Student: How does a small helical binder grip a surface where exposed aromatic rings lie among charged side chains and backbone groups that want hydrogen bonds? The target is a putative PIN family toxin, from a toxin-antitoxin system of an Acidobacteriota bacterium.

Target: MRRVTFDTNVFISALNFGGNPKRLLDMAVAREVEVAISDPIIAEIERVLRVKFKWQADEVADTLKLISSFTQRVEPKQTLDVVKSDPDDNRIVECAVESGSEAIVTHDKDLLRMKEYQGIRVVKVLDFLREGPERGR

Starting binder, 71 residues: MLSEREIIAIQMMIIFYLFNKGLLNKEETYKLLKEFKEEYEKIDYEIYDKVEKLYEKNFGISIEDVYGDLI

Computed backbone of the complex, before any changes:
């Protein structure tokens, strides 16, 4: 089973807008893809849902429990500064490195501009869905 | 003849276009997208891919790029 890291915006778009991000999230729930996550990513999901999308506290708590049930939590040991424009993007890269993820799935242009980091591909949601189990080269 | 799923996908594309042009603000966009969320879940991968490619061809921007601006 292939392992990936989702950028926070993949979770947020899946939860609020549906579409292809929701399709990818459903694959993770069905264990068709293994998703790594870290405490900084969980904290950002919580904050965005409460502050920007005005979700009720119990809805956020239930959603975080659901996310925890199908993701694999890691604790990154390294602190990286590979994305200068947005420090929160570095938390995504750190999770992917620590977990041994083969890809980061994201909408973020700064992450996508990297194309890869240490053999970890950076791809859009739609591109990941179209490639299926193919490894990056 | 457009299928129901194709009509829903075009509707989503139009909402993102209006947001990108400043004709909808973030709150209005969130509300519209949330209102039809269950219908958007019915759009399969092939239809979504076609609509996104058509959107990008006609408007020069990707729906996924709009997600980054919206969130």
């Amino acid at each position: 089973m292939r392992r990936v890291t989702f950028d926070t915006n993949v979770f947020i778009s899946a939860l609020n807008f549906g579409g292809n991000p929701k399709r990818l999230l459903d694959m993770a729930v069905a264990r068709e893809v293994e998703v790594a996550i870290s405490d900084p990513i969980i904290a950002e999901i919580e904050r965005v849902l409460r502050v920007k999308f005005k979700w009720q506290a119990d809805e956020v708590a239930d959603t975080l429990k659901l996310i925890s049930s199908f993701t694999q939590r890691v604790e990154p040991k390294q602190t990286l500064d590979v994305v200068k424009s947005d420090p929160d993007d570095n938390r995504i890269v750190e999770c992917a490195v620590e977990s041994g993820s083969e890809a980061i799935v994201t909408h973020d242009k700064d992450l996508l501009r990297m194309k890869e980091y240490q053999g970890i591909r950076v791809v859009k949601v739609l591109d990941f869905l179209r490639e299926g189990p193919e490894r990056g080269r | 003849m457009l299928s129901e799923r194709e009509i829903i996908a075009i509707q989503m594309m139009i909402i993102f276009y209006l947001f990108n042009k400043g004709l909808l603000n973030k709150e209005e966009t969130y509300k519209l997208l949330k209102e039809f969320k269950e219908e958007y879940e019915k759009i399969d991968y092939e239809i979504y891919d076609k609509v996104e490619k058509l959107y990008e061809k006609n408007f020069g921007i990707s729906i996924e790029d709009v997600y980054g601006d919206l969130i």

Tutor: It has to cover the greasy parts while satisfying the polar ones. Every structure here, and every gain, loss or tie, is a computational estimate rather than a measurement. We compare each variant with the reference, the best design so far.

Student: What does E64R+I71R do to the starting binder?

Tutor: Computed binding goes down. Binder E64, in helix 4, lies against target H107 and hydrogen-bonds to the backbone of V125 and L126, while the terminal I71 nestles among target N9, I12, S13 and F17. With arginines there, no reliable pose emerges, and either replacement could be responsible.

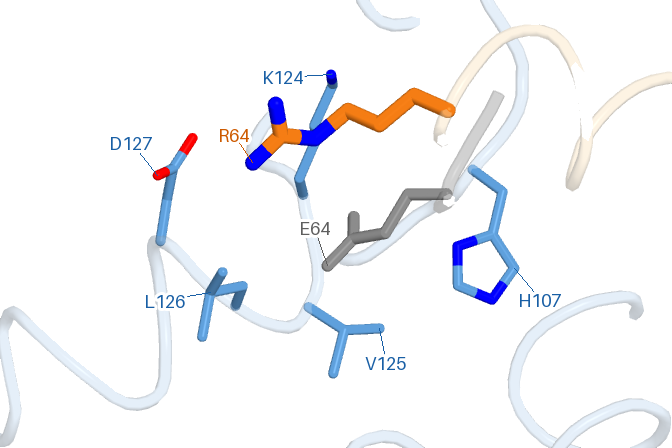
E64R overlaid on the earlier pose near target H107, V125 and L126, with the old side chain gray, the new one orange and target residues blue. Only one of the repeated predictions is pictured each time, with dashes for its possible hydrogen bonds; only those that persist from model to model count as bonds in the text.

Student: And K34N+Y67F?

Tutor: It is predicted to bind worse. Binder K34 has no steady partner, but Y67 rests against target S13, F17, P21 and H107. Its hydroxyl may matter, though the pose is uncertain and two residues change.

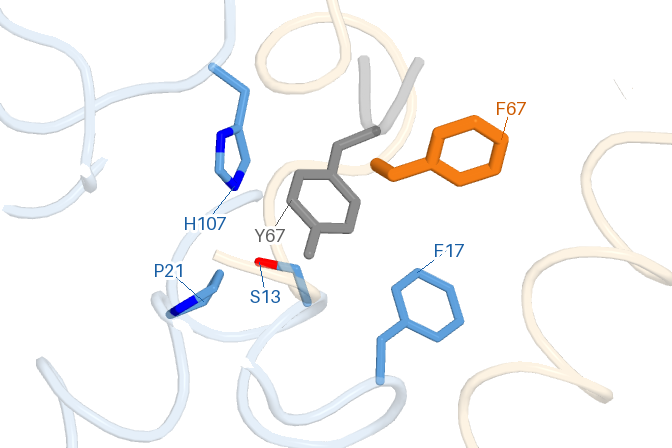
Y67F overlaid on the earlier pose beside target S13, F17, P21 and H107.

Student: What about E64Y+D65N+Y67R?

Tutor: Predicted binding is weaker, with no dependable placement. Helix 4 gives up the Y67 ring and two carboxylates, including the one linking D65 to target K124. Their separate costs are unknown.

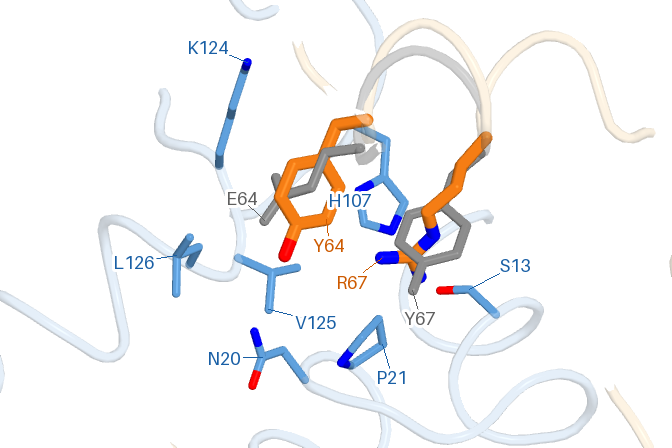
E64Y and Y67R overlaid on the earlier pose near target P21, H107 and V125.

Student: How does Y45E+L70F fare?

Tutor: The pair is predicted to be deleterious. Binder Y45 only grazes target N20, L126 and R130, while L70 leans on target F17. A larger ring might crowd that spot, but the pose is too uncertain to tell.

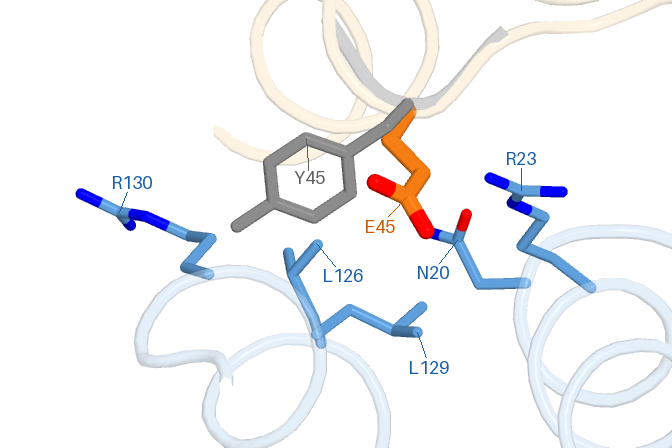
Y45E overlaid on the earlier pose near target N20, L126 and R130.

Student: And I71R alone?

Tutor: Computed binding falls, and the binder cannot be placed confidently. This isolates position 71: a compact hydrocarbon probably suits target I12 and F17 better than a long, charged chain.

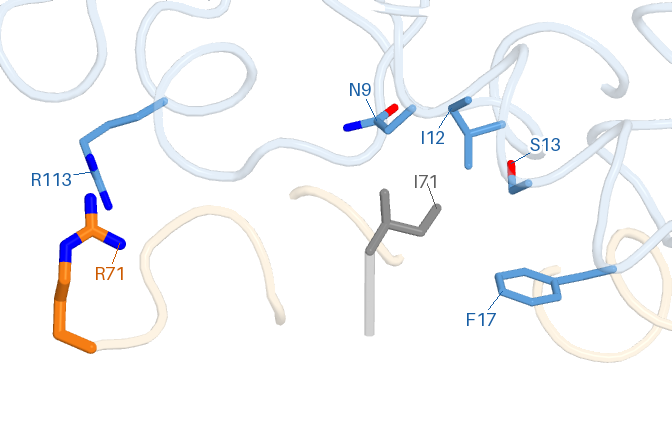
I71R overlaid on the earlier pose among target N9, I12, S13 and F17.

Student: What about E41N+E64R?

Tutor: This is predicted to bind worse, without a settled pose. Binder E41 has no steady contact, so suspicion falls on E64R. Arginine cannot accept hydrogen bonds from backbone NH groups as glutamate can.

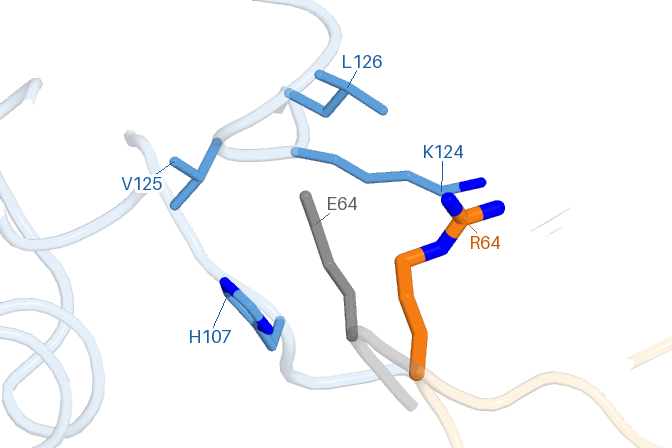
E64R near target H107, K124, V125 and L126.

Student: What does Y48W do?

Tutor: Computed binding goes up, making this the reference. In helix 3, tyrosine only brushes target N20, whereas tryptophan lies against G19. Glycine leaves its backbone exposed, which plausibly suits a broad, flat ring. Binder Y40 also gains contact with target N16.

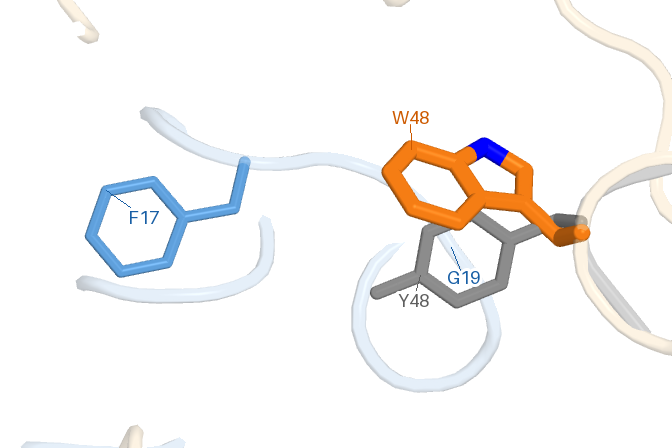
Y48W near target F17 and G19, with the old binder overlaid on the new pose.

Student: Now K37V+E64L?

Tutor: Predicted binding is much weaker, and the pose is unreliable. Binder K37 only skims target L15 and W55, but E64 hydrogen-bonds to target H107 and nearby backbone. Leucine's side chain can do neither, a likely part of the cost.

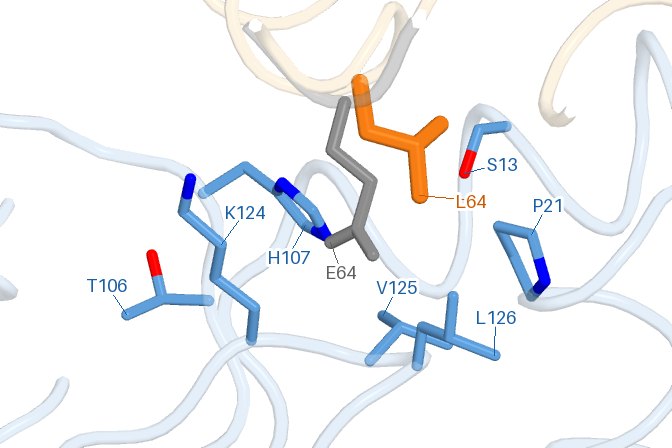
E64L near target H107, V125 and L126.

Student: And K37R+E41L?

Tutor: It is predicted to bind better and becomes the reference. From helix 2, R37 lies against target N16 and W55 and forms a salt bridge with E59; arginine's flat, charged end suits an aromatic neighbor and an acid together. L41 lightly touches target A14 through G18 and K22, while binder Y40 loses its packing on N16 and F17. The credit cannot be divided.

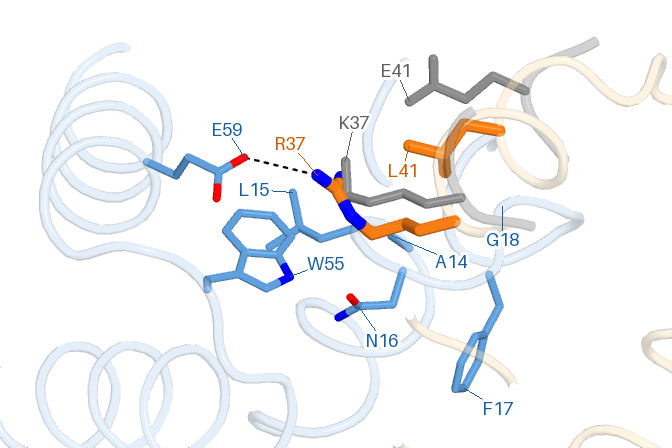
K37R and E41L near target L15, N16, W55 and E59.

Student: What about Y45F?

Tutor: It is predicted to be neutral, so Y45 stays. Both rings rest on target R23, and phenylalanine also reaches G19. The hydroxyl seems dispensable in this reference.

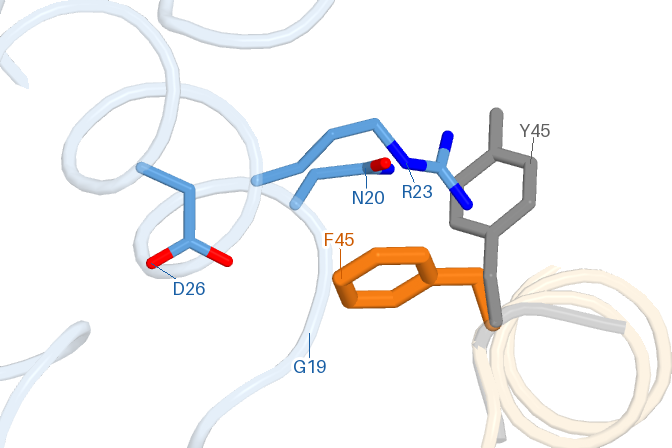
Y45F beside target G19 and R23.

Student: How about Y30I+W48N+Y67F?

Tutor: Computed binding drops sharply, leaving no trustworthy pose. Binder Y30 sits against target K52 and F53, W48 covers G19, and Y67 meets P21 and H107. Losing the tryptophan plausibly hurts, but all three contact sites change together.

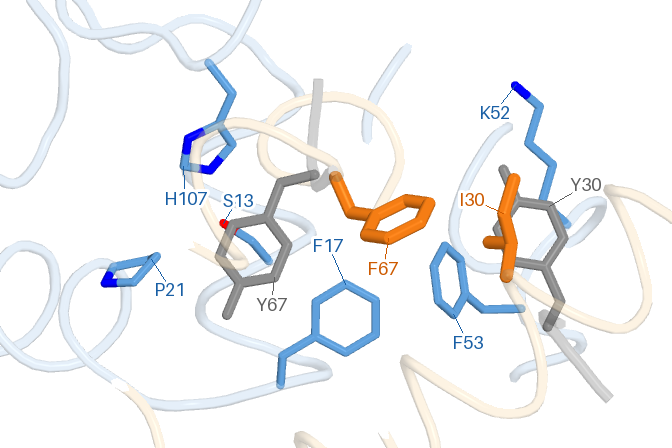
Y67F and Y30I overlaid on the earlier pose near target F17, P21, F53 and H107.

Student: And Y30Q+S62A+Y67E?

Tutor: It is predicted to bind far worse. Q30 retains target F53 but not K52, and A62 loses a faint touch on K124. E67 keeps only F17 of tyrosine's four partners, and binder E64 slips off K124 and V125. The ring may help seat helix 4.

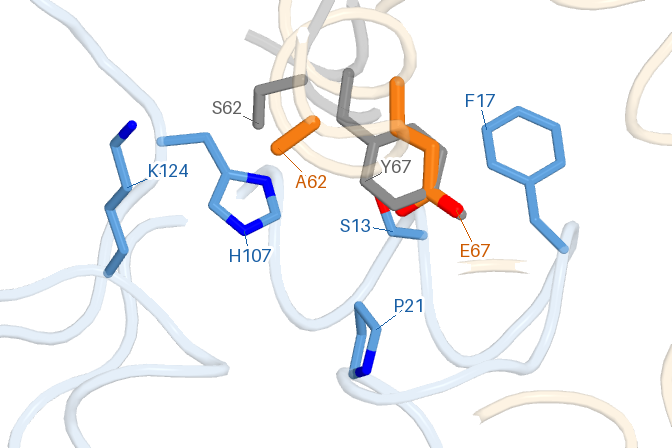
Y67E and S62A near target F17, P21, H107 and K124.

Student: What does M12Q do?

Tutor: Predicted binding is stronger, so we carry it forward. In helix 1, methionine rests against target F17, whereas glutamine hydrogen-bonds to its backbone, apparently a useful trade. Binder K34 and R37 gain bonds to the backbone of target F53 and L15, and L41 settles on K22, although the R37 salt bridge and E64's bond to L126 disappear.

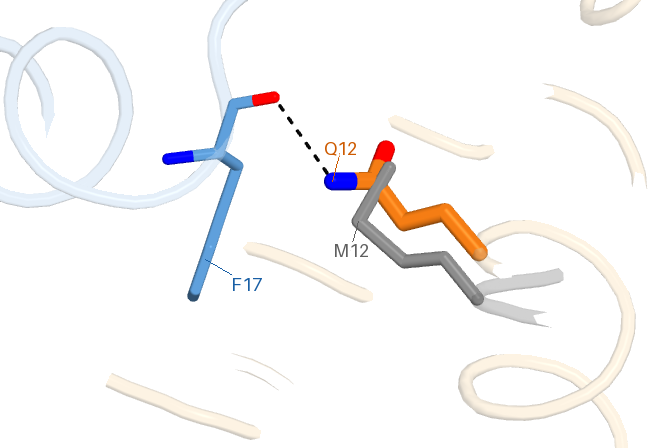
M12Q beside target F17.

Student: What about F16M+R37A?

Tutor: Computed binding goes down steeply, with no clear pose. Binder F16 offers an aromatic partner to target F17, and R37 spans target L15, N16 and W55. Alanine lacks that reach, though either replacement could contribute.

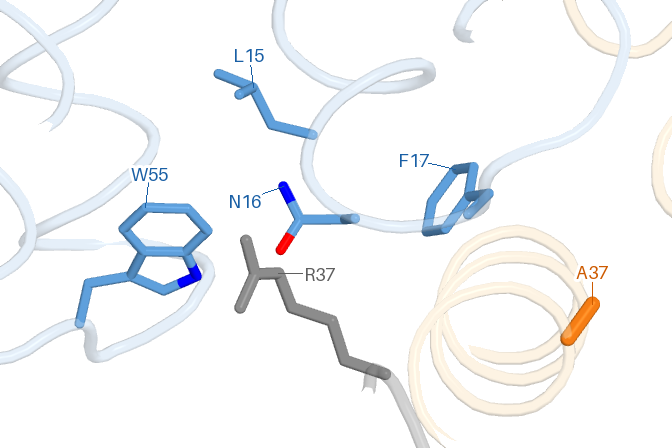
R37A overlaid on the earlier pose near target L15, N16 and W55.

Student: And F16Y+R37S+D65E?

Tutor: These are predicted to be strongly deleterious, and the placement is doubtful. The ring beside target F17 gains a hydroxyl, and the acid paired with target K124 lengthens. Serine, like alanine, is probably too short to stand in for R37, but it is not tested alone.

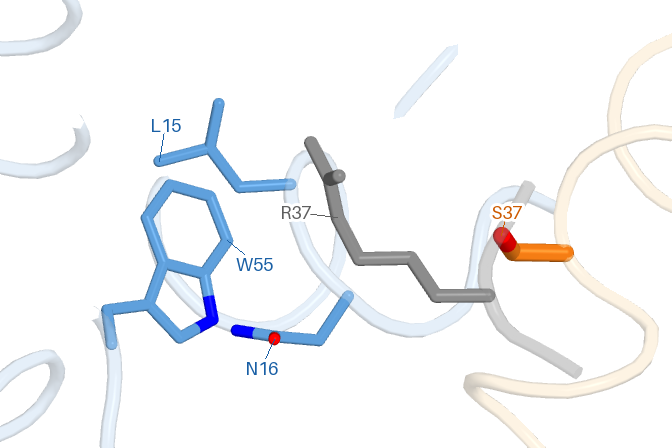
R37S near target L15, N16 and W55.

Student: How does Q12W+Y40L+E64N fare?

Tutor: Predicted binding is far weaker. W12 loses the backbone bond and only grazes target F17, while L40 gives up light contacts with N16 and F17. N64, shorter and uncharged, no longer bonds to H107 or V125. Binder K34 also lets go of F53, so several lost hydrogen bonds may add up.

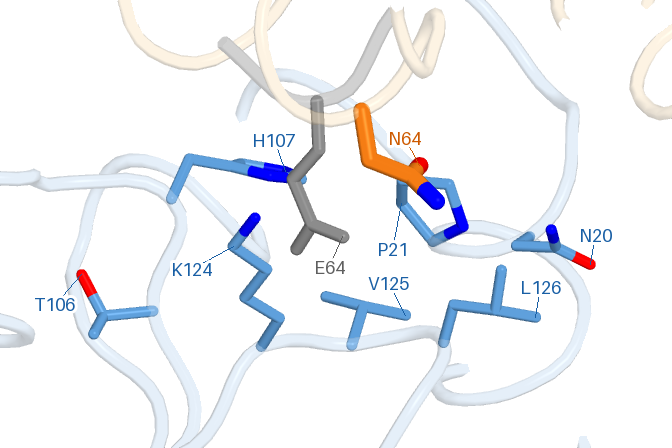
E64N near target H107, V125 and L126.

Student: What about Y30I+K34N+L54K?

Tutor: Computed binding rises, and this becomes the reference. I30 keeps target F53 but leaves K52; N34 keeps the bond to the F53 backbone but drops the one to target K54. Binder position 54 has no steady contact either way. R37 swaps its L15 bond for the E59 salt bridge, Y40 gains F17, and D65 parts from K124. These contacts don't clearly explain the gain. Still, Y30I and K34N both appeared in earlier losing variants, so a group's outcome need not describe each member.

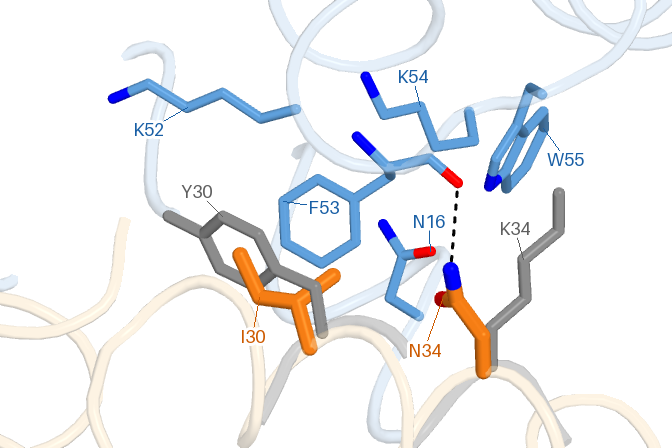
K34N and Y30I near target K52, F53 and K54.

Student: And D65S?

Tutor: Computed binding is essentially unchanged, and D65 stays. Aspartate now pairs with target K109, while serine has no steady partner. That salt bridge seems to add little, perhaps because water competes for both charges.

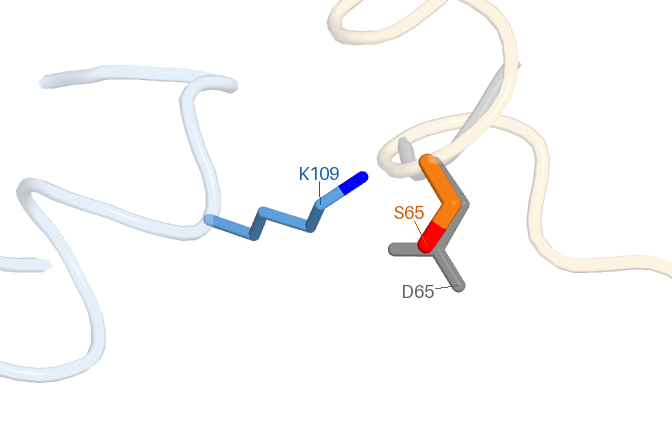
D65S near target K109.

Student: What does I30L+L41K do?

Tutor: It is predicted to bind worse. L30 still meets target F53, but K41 loses L15 and keeps only K22, itself positive. Binder K26 also comes close to target K52. Lost hydrophobic contact and charge repulsion are plausible causes.

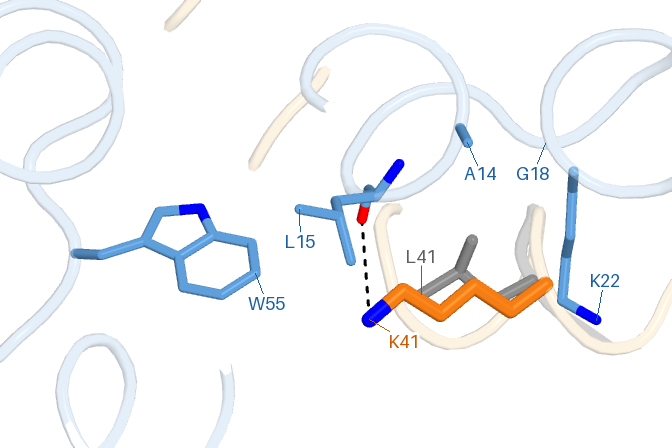
L41K near target L15 and K22.

Student: Which design comes out best overall?

Tutor: The one carrying M12Q+Y30I+K34N+K37R+E41L+Y48W+L54K. It is predicted to bind far better than the start, with a confidently modelled interface.

Final binder: MLSEREIIAIQQMIIFYLFNKGLLNKEETIKLLNEFREEYLKIDYEIWDKVEKKYEKNFGISIEDVYGDLI

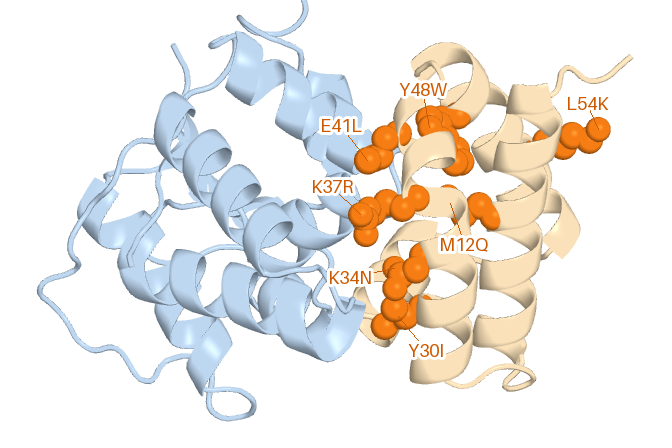
The final complex, with the target pale blue, the binder pale orange and side chains that differ from the start as orange spheres.

Student: So what does this target want?

Tutor: The predictions favor surrounding target F17 with hydrophobic side chains, namely binder F16, L33, Y40, Y67, L70 and I71, while Q12 hydrogen-bonds to its backbone. They favor a broad ring at 48 over target G19, arginine at 37 beside W55 and E59, and leucine at 41 against L15. Binder I30 and N34 address the side chain and backbone of target F53, and E64 supplies hydrogen bonds to H107 and V125.

Single replacements support Q12, W48 and I71 most directly; the rest is inferred from groups and contacts. Position 45 accepts either tyrosine or phenylalanine, and 65 need not be charged. The predictions argue against arginine at 71 and, less directly, against replacing E64 or Y67, shortening R37, or putting lysine at 41.